# Side-chain replacements in a nanobody against a HigA2-like protein

The starting design is a 122-residue nanobody that sets all three CDR loops against a mostly helical surface of its target, a HigA2-like helix-turn-helix domain-containing protein from Enterobacterales. All structures here are modeled, and every effect on binding is predicted rather than measured.

Target: MTIQIQTFDSVWDAIGDTVEQAENMKIRAQLMRVLTDFIVRKELSQAEAARTLGITQPRVSELVHGKIHLFSIDKLISMMATAGIHIANIEVTEGVVA

Starting design: QVQLVESGGALVQPGGSLRLSCAASGFPLNALGMRWYRQAPGKEREWVAGIYLFDGATSYEDSVEGRFTISRDDARNTVYLQMNSLKPEDTAVYYCTKLDFDDSSGELETYWGQGTQVTVSS

Structure prediction before any mutation:
Amino acid sequence: MTIQIQTFDSVWDAIGDTVEQAENMKIRAQLMRVLTDFIVRKELSQAEAARTLGITQPRVSELVHGKIHLFSIDKLISMMATAGIHIANIEVTEGVVA
Amino acid sequence: QVQLVESGGALVQPGGSLRLSCAASGFPLNALGMRWYRQAPGKEREWVAGIYLFDGATSYEDSVEGRFTISRDDARNTVYLQMNSLKPEDTAVYYCTKLDFDDSSGELETYWGQGTQVTVSS
Repeated sequence: MTIQIQTFDSVWDAIGDTVEQAENMKIRAQLMRVLTDFIVRKELSQAEAARTLGITQPRVSELVHGKIHLFSIDKLISMMATAGIHIANIEVTEGVVA
Repeated sequence: QVQLVESGGALVQPGGSLRLSCAASGFPLNALGMRWYRQAPGKEREWVAGIYLFDGATSYEDSVEGRFTISRDDARNTVYLQMNSLKPEDTAVYYCTKLDFDDSSGELETYWGQGTQVTVSS
């Protein structure tokens, strides 16, 4: 299964001195949404999601309850790869740095 | 305990607008989101729109895209469905739902409100 990641505005854009953290959090949120959409579309139980994503059931609970601070981009990508989810395209924009 | 209560259903003329509300109690932030479904007489329930509560992303069934807008008011713990350019085909009981894992079974469960009737007729 192939899923495209799209850029969107988020509350994370309001974090001033932590621009790097804000961008990181935006990507995490997008990847977490990809994984939760997958769980819903496949109608996976918590146990099935754990096996499919290669994580424990408590970690599945953390994922679906949006505990973004507990997941790194690297971990989320690993979970996607385990489930056969591939990023087909990454779209970026170039903004003006203030 | 999660409770969902829909309101705002009414009789409207074609082309009219209506806003449905879904008030939630015991409503935690989660990434699975809230969804609106509808059921016309003698038909199966069909998905209409969804919103992710964590990042606010929205999605719509093709026949309502551009006419319906789902949104959330965190202060009121309420999800809305703004329905514009209403058609007779939109006549149905509208339900708001929340999806979550059941604590005991670990199965994905849908929690439903009671529904609110929308009737579009000339």

With each chain numbered sequentially, A31 and L32 of CDR1 meet target V64. In CDR2, Y52 hydrogen-bonds to target D37, and D55 forms a salt bridge with target R33. In CDR3, L99 covers target V40, F101 reaches target V60 and V64, and G106 shares a backbone hydrogen bond with target Q46.

## L108R

Binder L108 grazes target I39, V40, E43 and L44. What does arginine do here?

Result: The mutant ranks worse, and the starting design remains the current lead. No reliable pose emerges, but burying a charge near the target's hydrophobic side chains may outweigh any attraction to its E43.

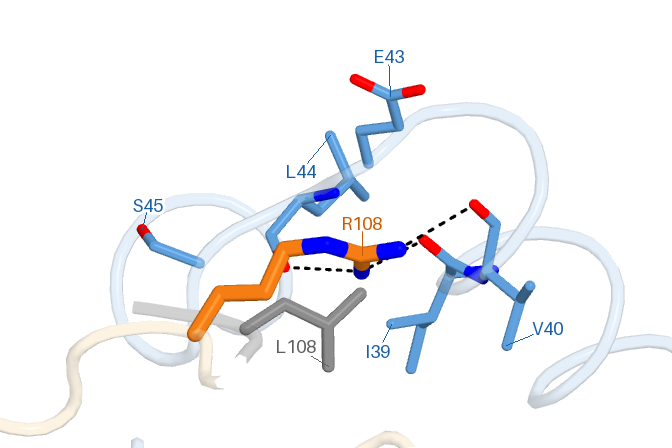
L108R near target I39, V40, E43 and L44, with the old side chain gray, the new one orange and target residues blue. Only one of the repeated predictions is pictured each time, with dashes for its possible hydrogen bonds; the description keeps to bonds found in a majority of the models.

## L32I

Binder L32 rests against target V64. How does its isomer, isoleucine, compare?

Result: Predicted affinity rises sharply, and this mutant becomes the current lead. I32 still meets target V64. Elsewhere, Y52 gains contact with target T36, F54 reaches target R33, and D100 hydrogen-bonds to target H65, while A31 loses a backbone hydrogen bond to target V64. Branching closer to the backbone may seat all three loops more snugly.

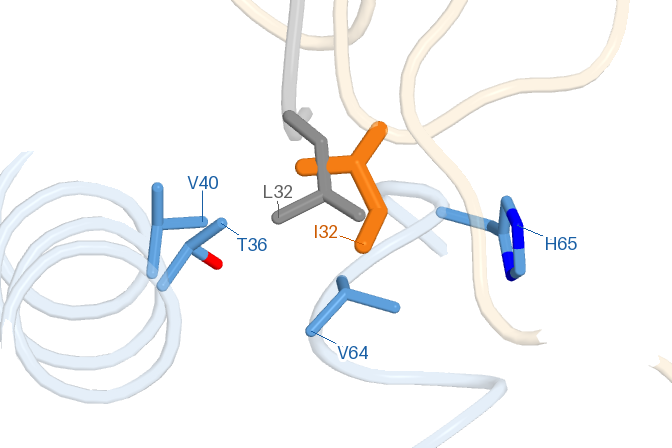
L32I with target T36, V40, V64 and H65.

## D55P

Binder D55 lies against target R33 in a salt bridge. What happens with proline?

Result: Predicted binding is much weaker, and the mutant's placement is uncertain. Proline removes the charge and restricts the backbone, which may distort CDR2.

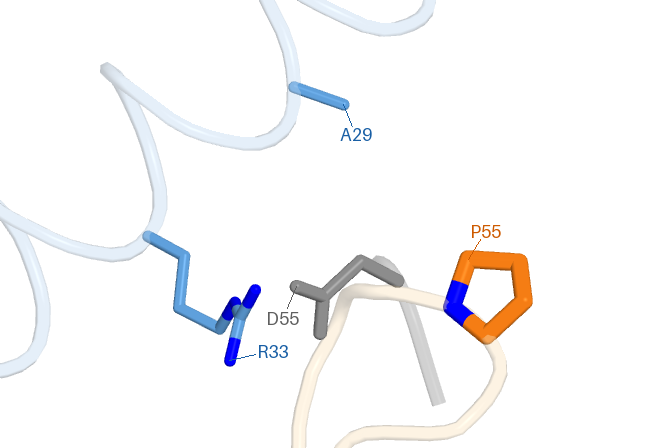
D55P laid onto the earlier pose, beside target A29 and R33.

## I32Y/D100S

Binder I32 touches target V64, and D100 hydrogen-bonds to target H65. What if they become tyrosine and serine?

Result: The pair ranks far worse, with no dependable pose. The ring could crowd the interface, or the shorter serine could lose the hydrogen bond; this mutant cannot separate the two.

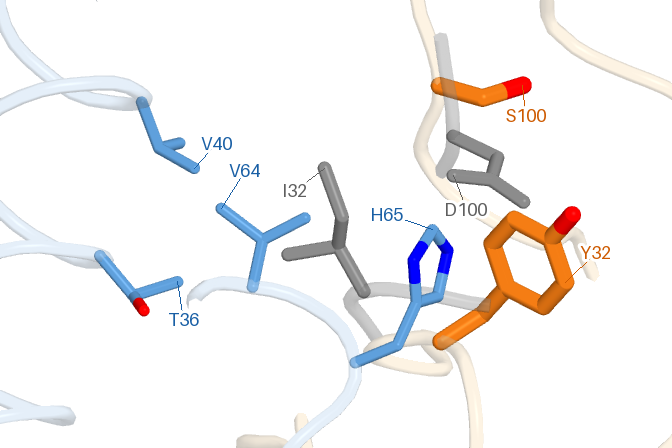
I32Y/D100S overlaid on the earlier pose, with target T36, V40, V64 and H65.

## F54V/D55Y

Binder F54 contacts target A29, M32, R33, T36 and G66, while D55 pairs with target R33. What follows from valine at 54 and tyrosine at 55?

Result: The predicted effect is positive, and both replacements enter the current lead. Y55 takes over the patch that F54 covered and hydrogen-bonds to the backbone of target L63, while V54 touches only target G66. The ring and its hydroxyl plausibly make up for the lost salt bridge, though this comparison credits neither replacement alone.

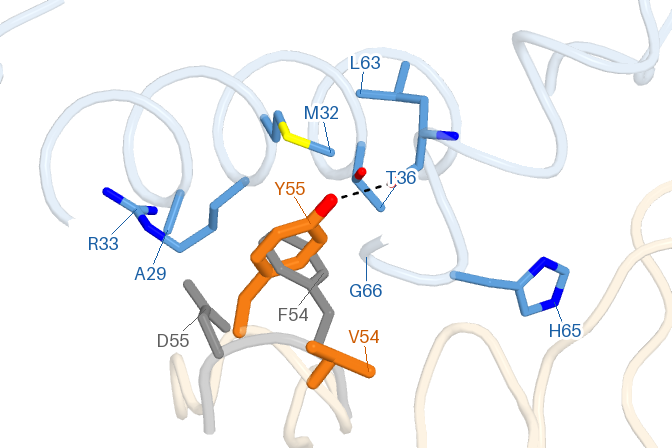
F54V/D55Y among target A29, M32, R33, T36, L63 and G66.

## F101W

Binder F101 nestles among target S45, Q46, V60 and V64. How does tryptophan fare?

Result: Predicted affinity falls steeply. W101 keeps those partners, reaches target I39 and hydrogen-bonds to the backbone of target L44, and V54 gains target H65. However, Y55 loses target T36, and D100 loses its bond to target H65. The larger ring may gain local contacts at the expense of the overall fit.

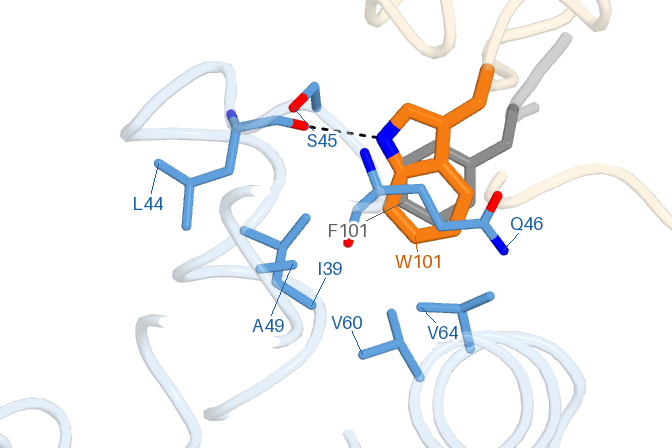
F101W with target I39, L44, S45, Q46, V60 and V64.

## Y55D

Binder Y55 covers target A29, M32, R33, T36 and G66 and bonds to the backbone of target L63. What does a return to aspartate do?

Result: The ranking is about the same, and the current lead keeps Y55. D55 touches target A29 and restores the salt bridge with target R33. Binder Y52 and V54 also reach that arginine, and V54 gains target M32. With valine at 54, these interactions seem to be worth about as much as the tyrosine's.

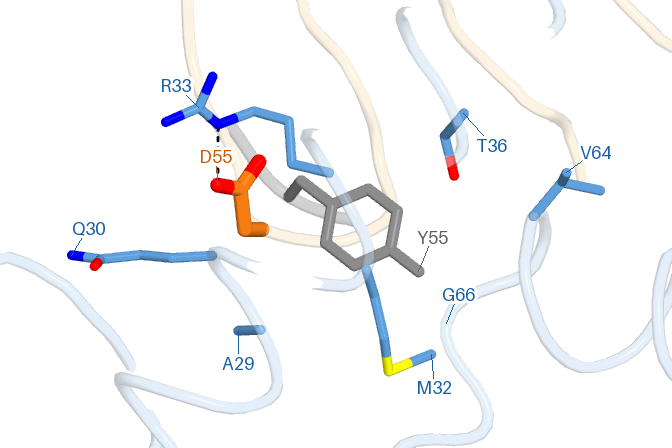
Y55D beside target A29, M32, R33, T36 and G66.

## A31S/Y55D

Binder A31 just brushes target H65, and Y55 spans the patch around target M32 and R33. What happens when serine at 31 accompanies aspartate at 55?

Result: This mutant ranks far worse. S31 only skims target V64 and H65, and D55 again pairs with target R33. Nearby contacts shift, with Y52 trading target T36 for R33. Since Y55D alone is neutral, A31S is the likely cause, at least in this combination. Its hydroxyl may shed water without finding a partner.

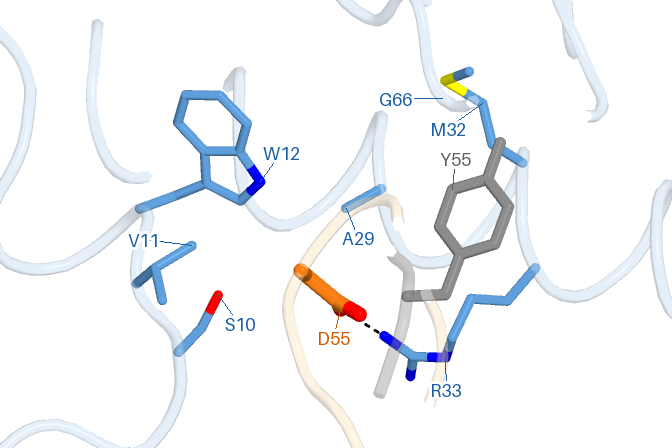
Y55D in the double mutant, with target W12, A29, M32, R33 and G66.

## I32A

Binder I32 leans on target V64. What comes of trimming it to alanine?

Result: The replacement is predicted to destabilize the complex greatly, and no trustworthy pose is found. A lone methyl group probably cannot fill the space that isoleucine occupies.

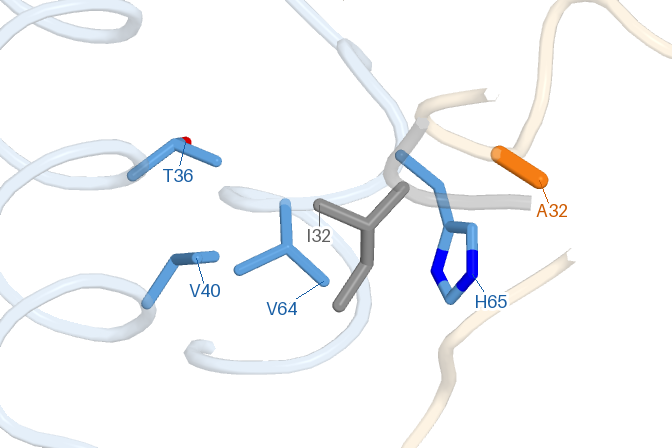
I32A placed on the earlier pose, near target T36, V40, V64 and H65.

## Y55E

Binder Y55 lies across target A29, M32, R33, T36 and G66, bonded to the backbone of target L63. How does glutamate compare?

Result: Predicted binding is far weaker. E55 retains only the contact with target A29 and forms no salt bridge. Its extra methylene may misplace the charge, leaving it with neither aspartate's pairing nor tyrosine's coverage.

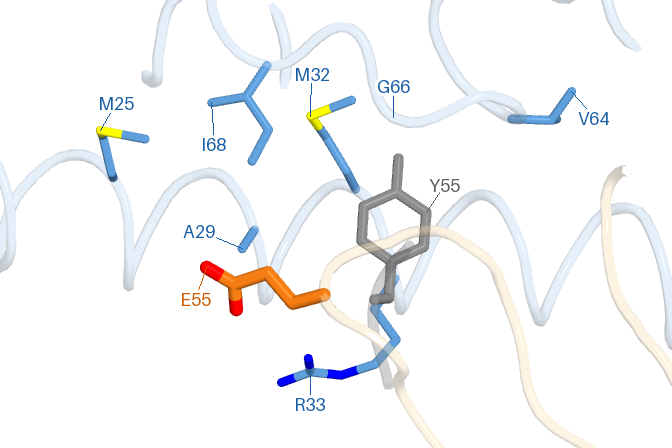
Y55E with target A29, M32, R33 and G66.

## Y52K/L99R

Binder Y52 touches target T36 and hydrogen-bonds to target D37, while L99 covers target V40. What do lysine and arginine do in their places?

Result: The predicted effect is strongly negative, and the binding geometry is unresolved. Losing the tyrosine's contacts or putting a charge against the target's valine could each contribute.

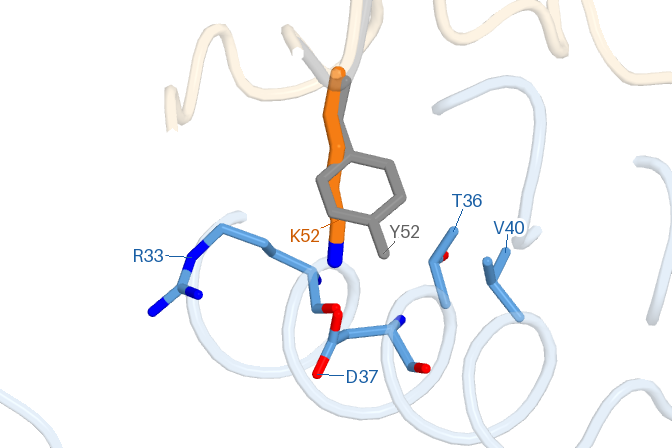
Y52K from the double mutant, laid onto the earlier pose by target R33, T36, D37 and V40.

## Y52R/Y55S

Binder Y52 meets target T36 and D37, and Y55 covers the adjoining patch around target M32. What if they become arginine and serine?

Result: Predicted affinity falls a long way, and the mutant cannot be placed reliably. Removing both rings probably strips CDR2 of much of its contact surface, though their separate shares are unknown.

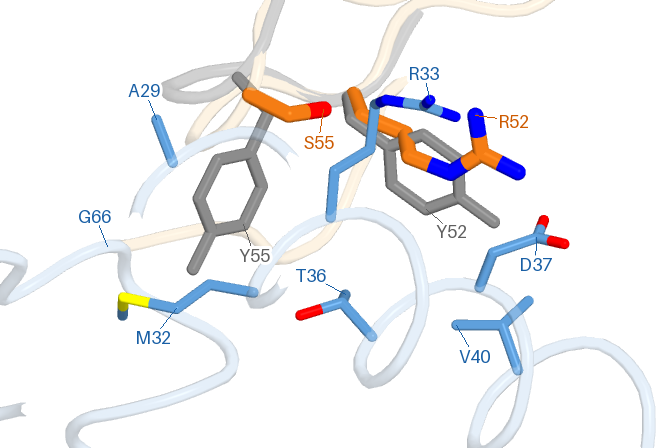
Y52R/Y55S overlaid on the earlier pose, with target A29, M32, R33, T36 and D37.

## E107T

Binder E107 makes only glancing contact with target S45. What is the effect of threonine?

Result: Predicted binding is essentially unchanged, and the current lead keeps E107. T107 has the same faint contact, suggesting that this side chain contributes little.

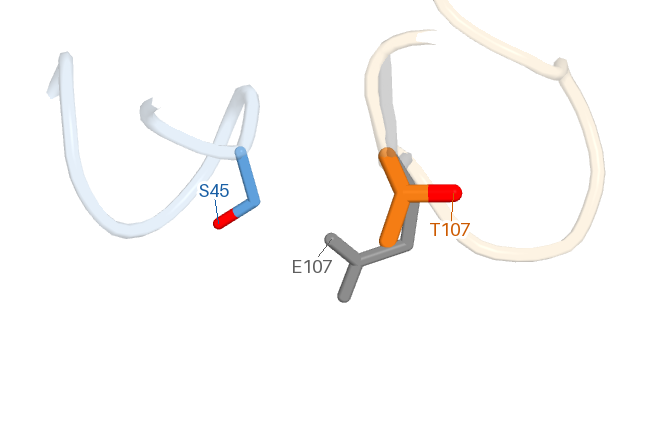
E107T next to target S45.

## F101I

Binder F101 sits against target S45, Q46, V60 and V64. How does isoleucine fare there?

Result: It ranks far worse and yields no clear pose. Taken with F101W, this suggests that the site needs phenylalanine's size and shape as well as its hydrophobicity.

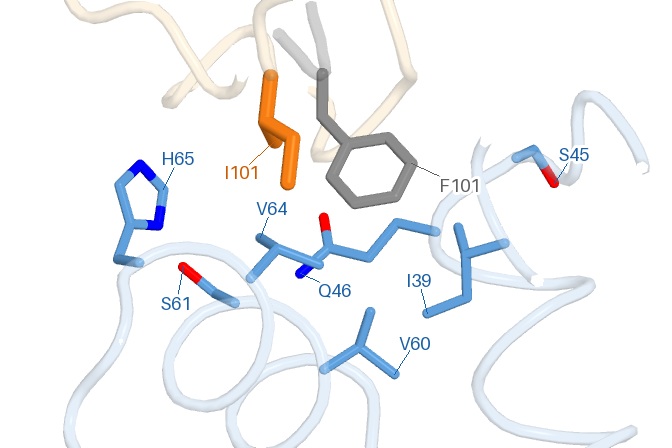
F101I among target I39, S45, Q46, V60 and V64.

## L99F/L108D

In the current lead, binder L99 contacts target V40, and L108 lies along target E43. What follows from phenylalanine at 99 and aspartate at 108?

Result: Together they are predicted to destabilize the complex severely, and the new contacts are uncertain. The ring may be too bulky, the aspartate may repel target E43, or both.

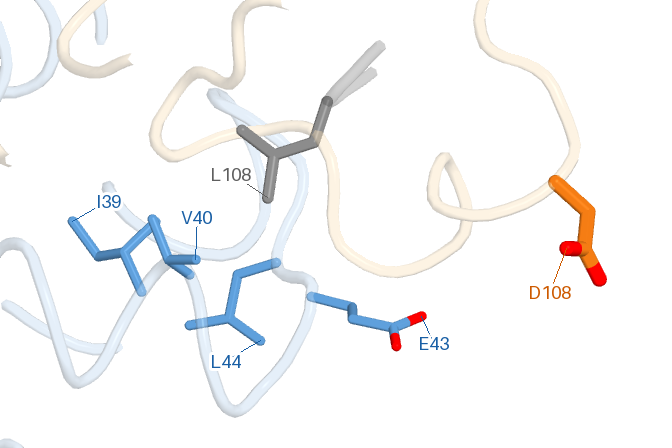
L108D from the double mutant, placed on the earlier pose near target I39, V40, E43 and L44.

## V54F

Binder V54 touches target G66. What does phenylalanine do here, now that its neighbor is Y55?

Result: Predicted binding is stronger, and the mutant becomes the current lead. F54 contacts target H65 and G66, while Y55 keeps most of its patch and its hydrogen bond. The two rings appear to cover adjacent surfaces.

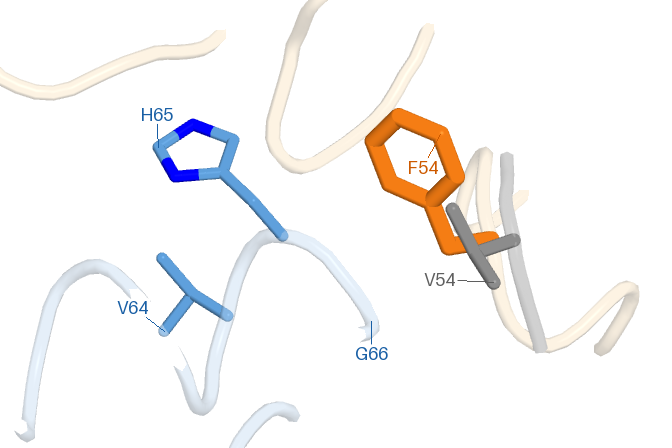
V54F beside target V64, H65 and G66.

## The final design

The best design overall is this last mutant, which ranks far better than the start and has a confidently predicted interface. With phenylalanine back at 54, its net replacements are L32I/D55Y.

Final design: QVQLVESGGALVQPGGSLRLSCAASGFPLNAIGMRWYRQAPGKEREWVAGIYLFYGATSYEDSVEGRFTISRDDARNTVYLQMNSLKPEDTAVYYCTKLDFDDSSGELETYWGQGTQVTVSS

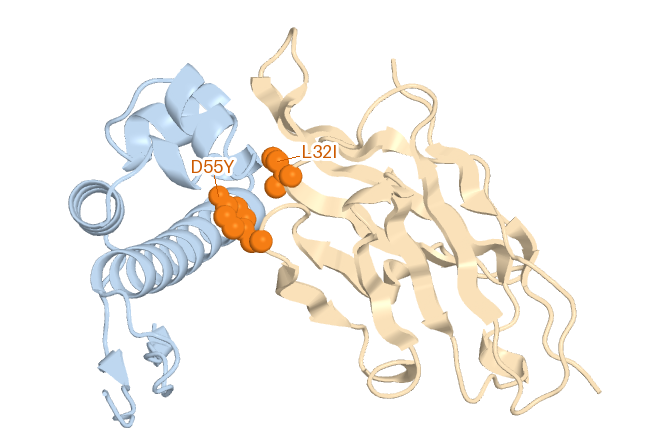
The final complex, with the target pale blue, the binder pale orange and the L32I/D55Y side chains as orange spheres.

## What does this target want from a binder?

The predictions favor closely fitted hydrophobic side chains over the target's valines: binder I32 against target V64, F101 against target V60 and V64, and L99 against target V40. Shape matters, since leucine or alanine at 32 and tryptophan or isoleucine at 101 all rank far worse.

In CDR2, they favor F54 over target H65 and G66, with Y55 covering target A29, M32 and R33 and bonding to the backbone of target L63. These positions are best judged together: beside V54, aspartate serves about as well as tyrosine at 55. The favored design also keeps hydrogen bonds from Y52 to target D37, from D100 to target H65 and from the G106 backbone to target Q46.

Binder position 107 tolerates threonine, but the predictions disfavor proline or glutamate at 55, arginine in place of L108, and probably serine at 31. Positive charges at 52 and 99 also look unfavorable, although that evidence comes only from double mutants.